The binding site on this DUF4440 domain-containing protein from Acinetobacter poses a mixed chemical problem. Its strands and loops set leucine, isoleucine and proline among hydroxyl groups and charges of both signs, so a binder has to cover nonpolar surface while satisfying the polar groups it buries.

The target sequence is: MNKELIEQFEQSRFQALLDQDYELFKHLCDPDLTYVHSSGKVDNLNQYFEKLQNNYYEYLKIDYKINKVQIFDELVLVYAHFNAELLIQKQPATLNNLILAVLKRNGDELKLLASQPTPIK

The starting binder, a 121-residue nanobody, is: QVQLVESGGRLVQTGGSLRLSCAASGDLSSINAMGWFRQAPGKEREFVAAIFLRSGSTYYADSVAGRFTISRDNAKNTVALQMNSLKPEDTAIYYCAALGNSDDDGVLPYWGQGTQVTVSS

In silico complex, binder last:
């Protein structure tokens, strides 16, 4: 497990959102995903996947810069700066957040287990 | 502190054209997009057009697509709305908006004071 594999995984999951390939995005997530939104609302995998499929979120541009990575036997913690241009319920919006992403490891295979934002003011 | 000053609203005839302008000042470092919303009498404020400042991408409400064009003067922090083929249903107070970091439940823009557009039959 190295930083390059982690960067490639994160790039793939965001590219899946940009391509609207939500089946791929779902495959890159752990079944027990906890997705926290900047509003404080919490989705499980099925709830977030349904929102994506129904175009509640439509991601137009994503910039994701990894600041720090911590690698453990079963988990990877990714600390990153997340910027997005998107539509939320067909209205233009921007997100500018610091993100903690928790990735579950199975050897060199990764799945998104949790995502927690802190909005940058 | 973000201040937005709109100009250009007036009375025009159906089929006419009008250009609105919005000058932004203050601390713009947290602003990721600018745009226009409008409010007709007895209706809720609705989205019209936006430009994302980093990418230059534009987005329009379906009701104005192909008739309105949003543009930006990079040197002056000014956003303009060119409105062509105006209809009586375009009559509204038009508000300039500056959009920072959003939460996932909505957009929290800074607002100008508005400029009245009236389209006569």
């Amino acid at each position: 497990m190295n930083k390059e594999l982690i960067e490639q995984f994160e790039q793939s999951r965001f590219q899946a959102l940009l391509d609207q390939d939500y089946e791929l995005f779902k495959h890159l997530c752990d079944p027990d995903l906890t997705y926290v939104h900047s509003s404080g609302k919490v989705d499980n995998l099925n709830q977030y996947f349904e929102k994506l499929q129904n175009n509640y979120y439509e991601y137009l541009k994503i910039d994701y810069k990894i600041n720090k990575v911590q690698i453990f036997d079963e988990l990877v913690l990714v600390y990153a700066h997340f910027n997005a241009e998107l539509l939320i319920q067909k209205q233009p919006a921007t997100l500018n957040n610091l993100i903690l992403a928790v990735l579950k490891r199975n050897g060199d295979e990764l799945k998104l287990l949790a995502s927690q934002p802190t909005p940058i003011k | 502190q973000v201040q937005l000053v709109e100009s250009g609203g007036r009375l025009v005839q159906t089929g006419g054209s009008l250009r609105l302008s919005c000058a932004a000042s203050g601390d713009l470092s947290s602003i990721n997009a600018m745009g226009w919303f409008r409010q007709a009498p007895g209706k809720e404020r609705e989205f019209v057009a936006a430009i994302f400042l980093r990418s230059g991408s534009t987005y329009y409400a379906d009701s104005v697509a192909g008739r309105f064009t949003i543009s930006r003067d990079n040197a002056k922090n000014t956003v303009a709305l060119q409105m062509n083929s105006l209809k009586p249903e375009d009559t509204a107070i038009y508000y300039c908006a500056a959009l920072g970091n959003s939460d996932d439940d909505g957009v929290l823009p800074y607002w100008g004071q508005g400029t009245q557009v009236t389209v006569s039959s």

All structures and binding effects here are computed, not measured. Numbering runs sequentially along each chain and follows no antibody scheme.

At the start, the binder's CDR2 lays Phe52 across target Glu85, Pro92 and Thr94, while CDR3 brings three aspartates to target His37, Ser39, Lys41 and Tyr57. This design is the current lead as the trials begin.

## Trial 1: CDR2 histidines and a CDR3 leucine

As long as F52H+S55H+D104L is included, the binder is predicted to fall far short of the current lead. The substitutions replace the phenyl ring, the serine that hydrogen-bonds to target Glu85, and the aspartate against target His37 and Tyr57. The variant cannot be placed reliably, and no single change can be blamed.

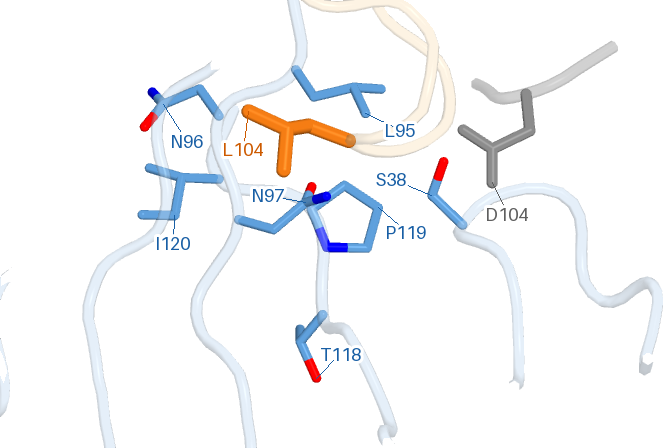
D104L overlaid on the earlier pose near target Ser38, Leu95 and Asn97, with the old side chain gray, the new one orange and target residues blue. Here and below, any dashes link polar atoms that lie close in one sampled model; some don't hold up in repeat predictions, and the text doesn't count them.

## Trial 2: Arginines in CDR2

Provided F52R+S55R is present, the binder's modelled hold loosens greatly. Arginine might seem a natural partner for target Glu85, which both original residues touch, but no dependable pose emerges. Two long, charged side chains may fit poorly where a ring and a small hydroxyl sat.

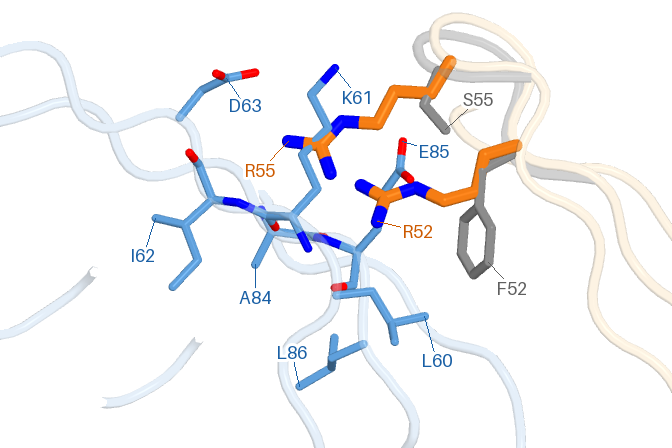
F52R+S55R overlaid on the earlier pose near target Leu60, Lys61 and Glu85.

## Trial 3: Positions 54, 55 and 103

The R54N+S55L+D103P variant is assessed next, and its predicted binding is weaker than the current lead's. Binder Arg54 only grazes the target, whereas Ser55 bonds to target Glu85 and Asp103 rests against target Ser39. Losing the hydroxyl or constraining CDR3 with proline could hurt, but the new pose is too uncertain to tell.

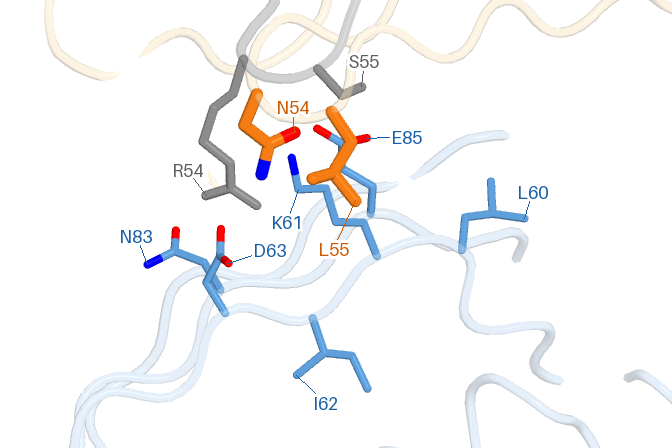
R54N+S55L overlaid on the earlier pose near target Asp63, Asn83 and Glu85.

## Trial 4: Polar changes in CDR1 and CDR3

After A33Q+N101S+D104E, computed binding remains comparable. Binder Gln33 gains hydrogen bonds to target Thr94 and the Pro92 backbone, and binder Glu104 bonds to target Ser38. However, binder position 101 loses its bonds to the target backbone at Asn96 and Ile120, and binder Asn32 and Phe52 give up contacts with target Thr94. Gains and losses seem to cancel, and the lead stays.

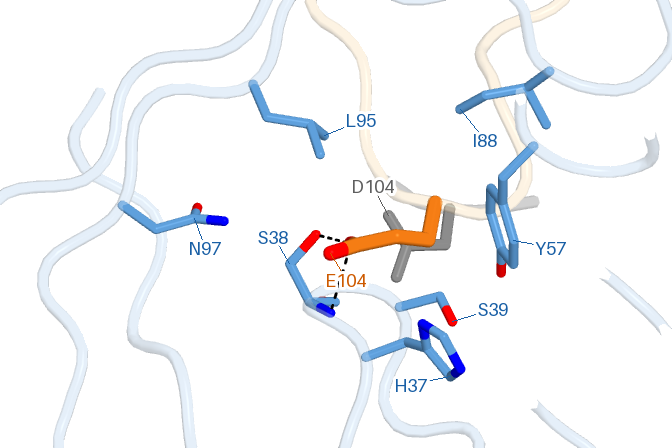
D104E beside target His37, Ser38, Tyr57 and Leu95.

## Trial 5: Positions 101 and 102

N101T+S102K is evaluated for binding, and the prediction is favorable. In CDR3, Thr101 leaves the asparagine's former partners to lie against target Ala93 and hydrogen-bond to the Thr94 backbone, previously held by binder Ser102. Lys102 makes no lasting contact, but binder Asp104 gains contact with target Ser38 and trades packing against target Tyr57 for a backbone hydrogen bond. The loop appears to settle better, and the pair is carried forward.

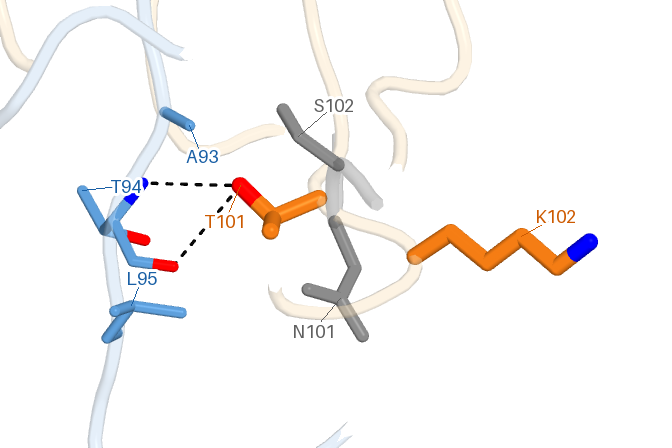
N101T+S102K near target Ala93, Thr94 and Leu95, with the old binder overlaid on the new pose.

## Trial 6: Proline at 52

With F52P, the binder is predicted to rank far below the current lead. Phe52 spans target Leu60, Glu85, Pro92, Ala93 and Thr94, and with proline no convincing complex forms. Proline probably covers too little of that surface and may also distort CDR2.

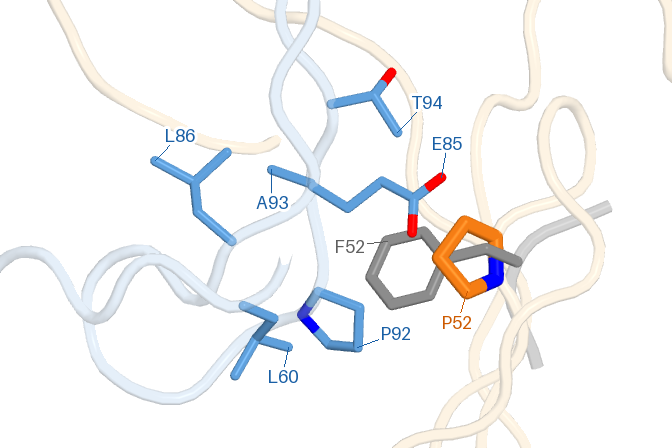
F52P beside target Leu60, Glu85, Pro92 and Thr94.

## Trial 7: Positions 52, 59 and 103

As long as it carries F52H+Y59R+D103N, the binder is expected to trail the current lead by a wide margin. The changes affect the broad Phe52 contact, Tyr59 against target Leu60, and Asp103 against target Ser39. No trustworthy pose results, though more polar CDR2 side chains plausibly suit the target's leucine and proline poorly.

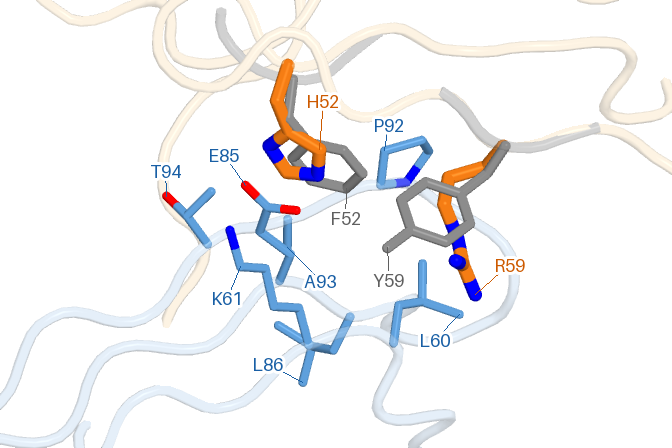
F52H+Y59R overlaid on the earlier pose near target Leu60, Glu85 and Pro92.

## Trial 8: Glycine at 55, glutamine at 103

With S55G+D103Q present, the predicted grip loosens sharply. Glycine lacks the hydroxyl that bonds to target Glu85, and glutamine puts a longer, neutral side chain at the contact with target Ser39. The variant's placement is unresolved, so contacts cannot explain the size of the drop.

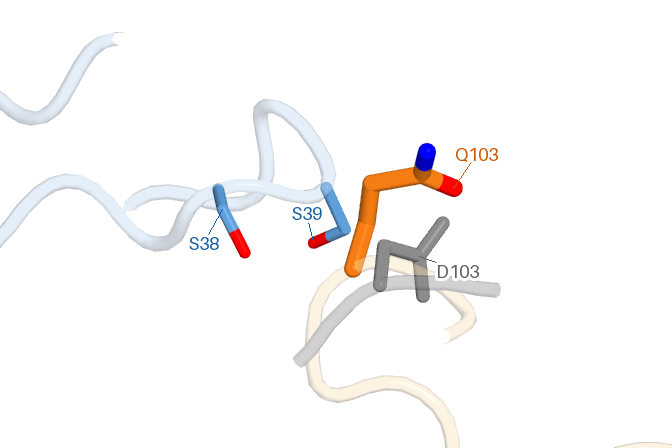
D103Q beside target Ser38 and Ser39.

## Trial 9: An amide at 104

Here the variant is D104N, and its computed binding is weaker than the current lead's. Binder Asp104 hydrogen-bonds with target His37, Ser38 and Tyr57 and touches Leu95, whereas asparagine merely rests against target Ser39. Binder Asp103 also loses its contact, and Asp105 its salt bridge to target Lys41. Since the side chain hardly changes size, the carboxylate probably anchors this stretch of CDR3.

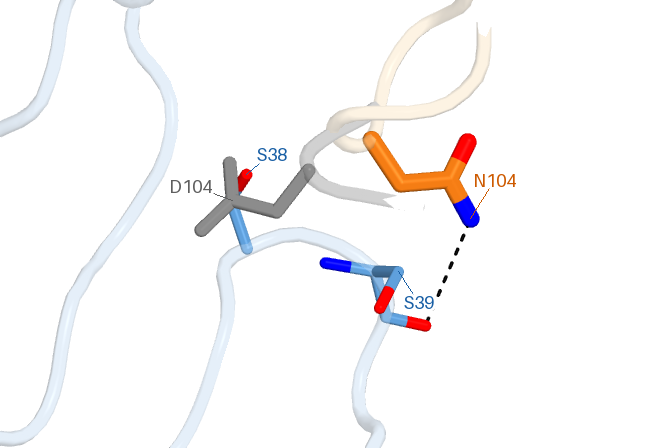
D104N near target Ser38 and Ser39, with the old binder overlaid on the new pose.

## Trial 10: A ring at 99

After L99F, predicted binding improves. This CDR3 leucine touches target Pro92, and phenylalanine reaches Gln91 as well. Binder Ala33 also meets the target proline, although framework Phe47 leaves it and binder Phe52 leaves target Ala93. Aromatic faces pack well against proline, which may explain the gain, and Phe99 joins the lead.

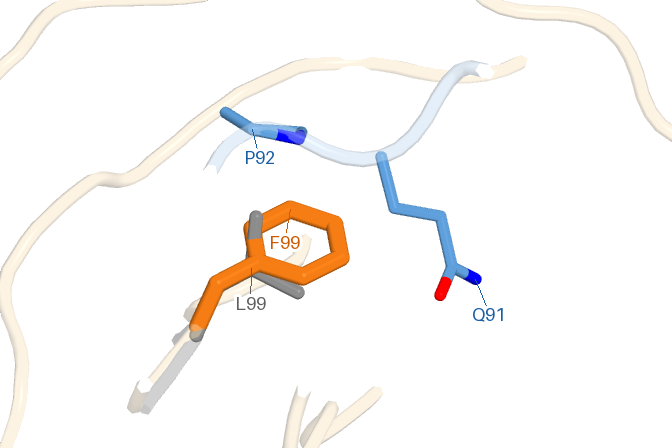
L99F beside target Gln91 and Pro92.

## Trial 11: Alanine at 109

For P109A, the computed verdict on binding is neutral. This CDR3 proline has no persistent target contact, and alanine only brushes target Gln91. Binder Phe52 regains target Ala93 without evident benefit, and the substitution is not kept.

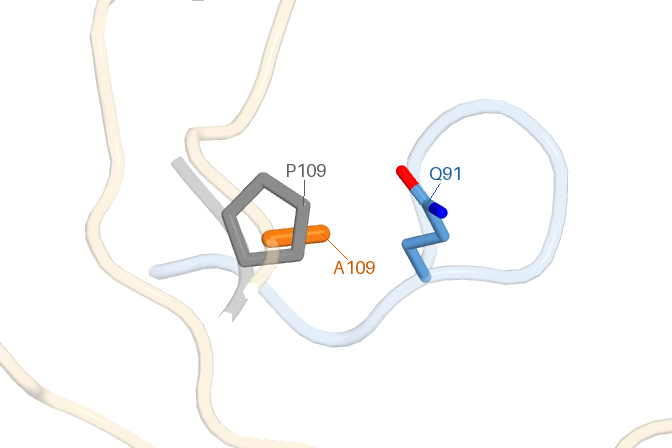
P109A near target Gln91.

## Trial 12: Rings at 52, 55 and 99

With F52W+S55Y+F99H, the binder likely ranks below the current lead in predicted binding. Trp52 reaches target Leu87 and the Ala93 backbone but leaves Thr94, while His99 keeps the phenylalanine's partners. Tyr55 loses the hydrogen bond to target Glu85, and binder Asn32 loses its bond to target Thr94. The bulkier CDR2 may shift the fit unfavorably.

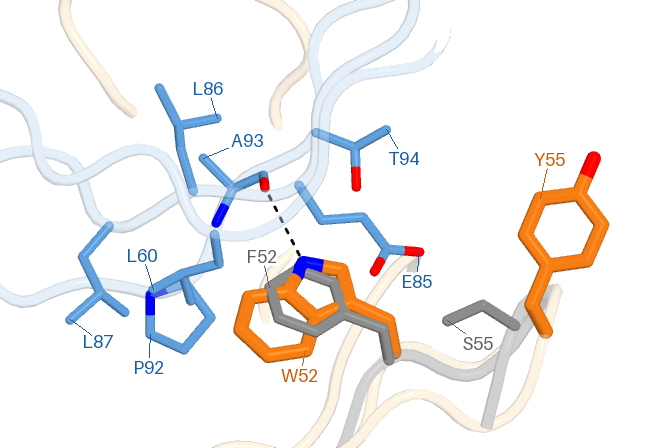
F52W+S55Y beside target Leu60, Glu85, Leu87 and Pro92.

## Trial 13: Positions 32 and 55

As long as N32F+S55G is included, the binder is predicted to underperform the current lead. In CDR1, Phe32 trades a hydrogen bond to target Thr94 for wider packing along target Pro92 to Thr94, and Gly55 lets go of target Glu85. Binder Ala33, Phe37 and Ala50 lose contacts too, so the new ring apparently fails to repay the losses.

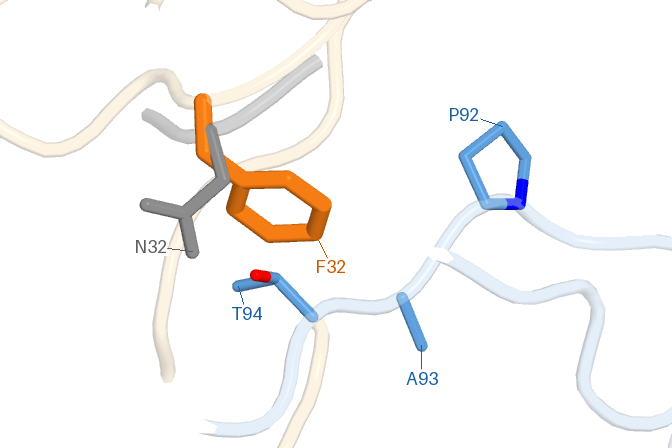
N32F beside target Pro92, Ala93 and Thr94.

## Trial 14: Charges at 54 and 103

With R54E+D103N present, the modelled grip holds about steady. Binder position 54 stays clear of the target with either charge, and Asn103 lies against target Ser38 and Ser39 as aspartate does. Neither charge seems critical, and the lead is unchanged.

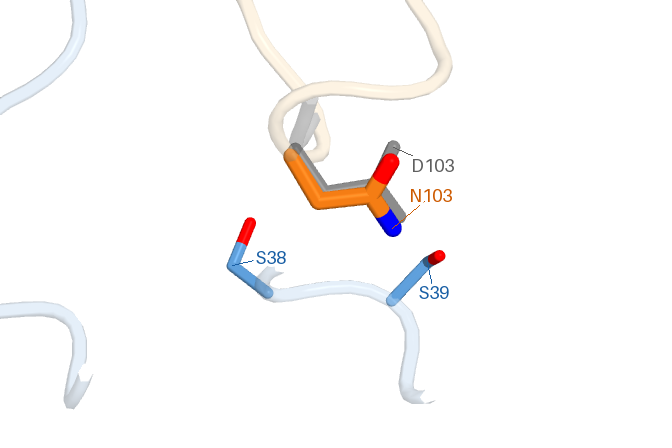
D103N beside target Ser38 and Ser39.

## Trial 15: Isoleucine at 53

The variant assessed is L53I, and its predicted binding is on par with the current lead's. Neither isomer engages the target from this CDR2 position, which presumably explains the indifference. Leucine stays.

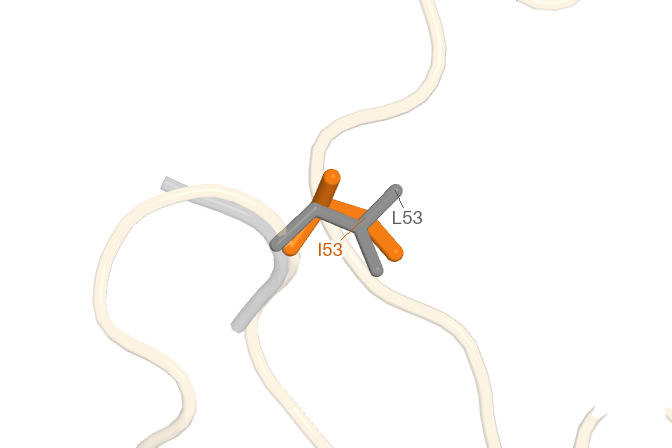
L53I, with no target residue near enough to draw.

## Trial 16: Redistributing CDR3 charge

After G100D+D103N+G106D, computed binding improves, and this variant becomes the current lead. Asp100 finds no stable partner, Asn103 keeps target Ser38 and Ser39, and position 106 shifts its glancing contact from target Ile88 to Ser39. Binder Phe52 regains target Ala93, while Asn32 loses its bond to target Thr94 and Phe37 leaves target Gln91. These contacts do not explain the gain, though replacing two glycines might steady the loop.

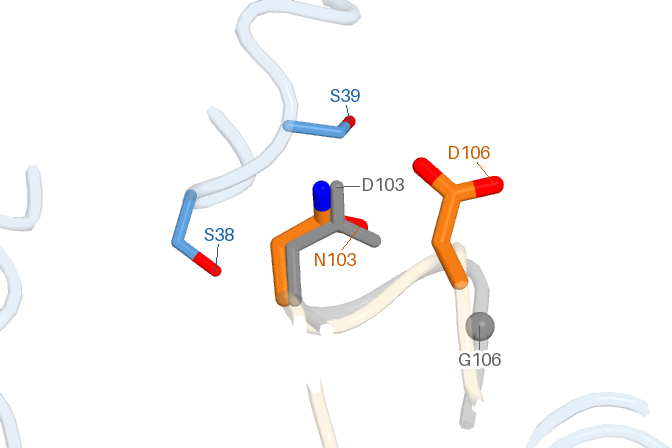
D103N+G106D near target Ser38 and Ser39.

## Trial 17: Positions 55, 57 and 99

For S55T+S57D+F99R, the binding prediction is strongly unfavorable. Thr55 preserves the hydrogen bond to target Glu85, but Asp57 replaces another such bond with a nearby like charge, while forming a salt bridge to target Lys61. Arg99 still covers target Gln91 and Pro92, yet binder Asn103 loses its contacts and Asp104 its bond to target His37. Repulsion and a disturbed CDR3 may both contribute.

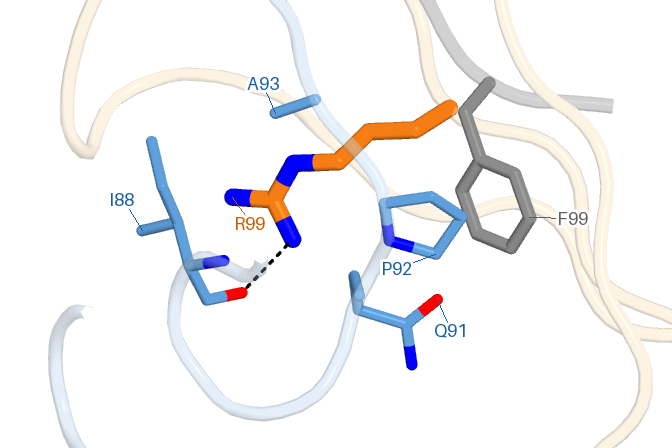
F99R beside target Ile88, Gln91, Pro92 and Ala93.

## What the target wants

The best design comes from trial 16 and carries L99F+G100D+N101T+S102K+D103N+G106D. It is predicted to bind far better than the start, with a confidently modelled interface.

Its sequence is: QVQLVESGGRLVQTGGSLRLSCAASGDLSSINAMGWFRQAPGKEREFVAAIFLRSGSTYYADSVAGRFTISRDNAKNTVALQMNSLKPEDTAIYYCAAFDTKNDDDVLPYWGQGTQVTVSS

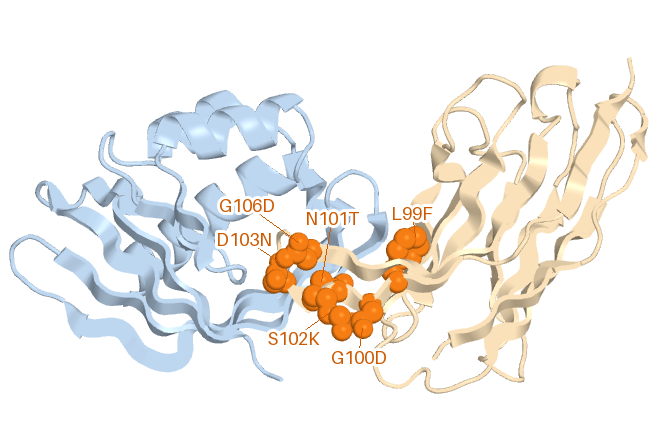
The final complex, with the target pale blue, the binder pale orange and side chains that differ from the start as orange spheres.

The predictions favor phenylalanines at binder positions 52 and 99 around target Pro92, and small hydroxyl side chains at 55 and 57 facing target Glu85, although neither serine is tested alone. In CDR3 they favor a carboxylate at 104 for target His37 and Ser38, and Thr101, introduced with Lys102, against the target's Thr94 backbone. The aspartates at 100 and 106 are supported only as a group with Asn103, while binder positions 53, 54 and 109 tolerate the changes tried.

They argue against proline at 52 and neutralizing 104. Less directly, they also disfavor polar or charged replacements for the phenylalanines, glycine or bulky residues at 55, and an acid beside target Glu85.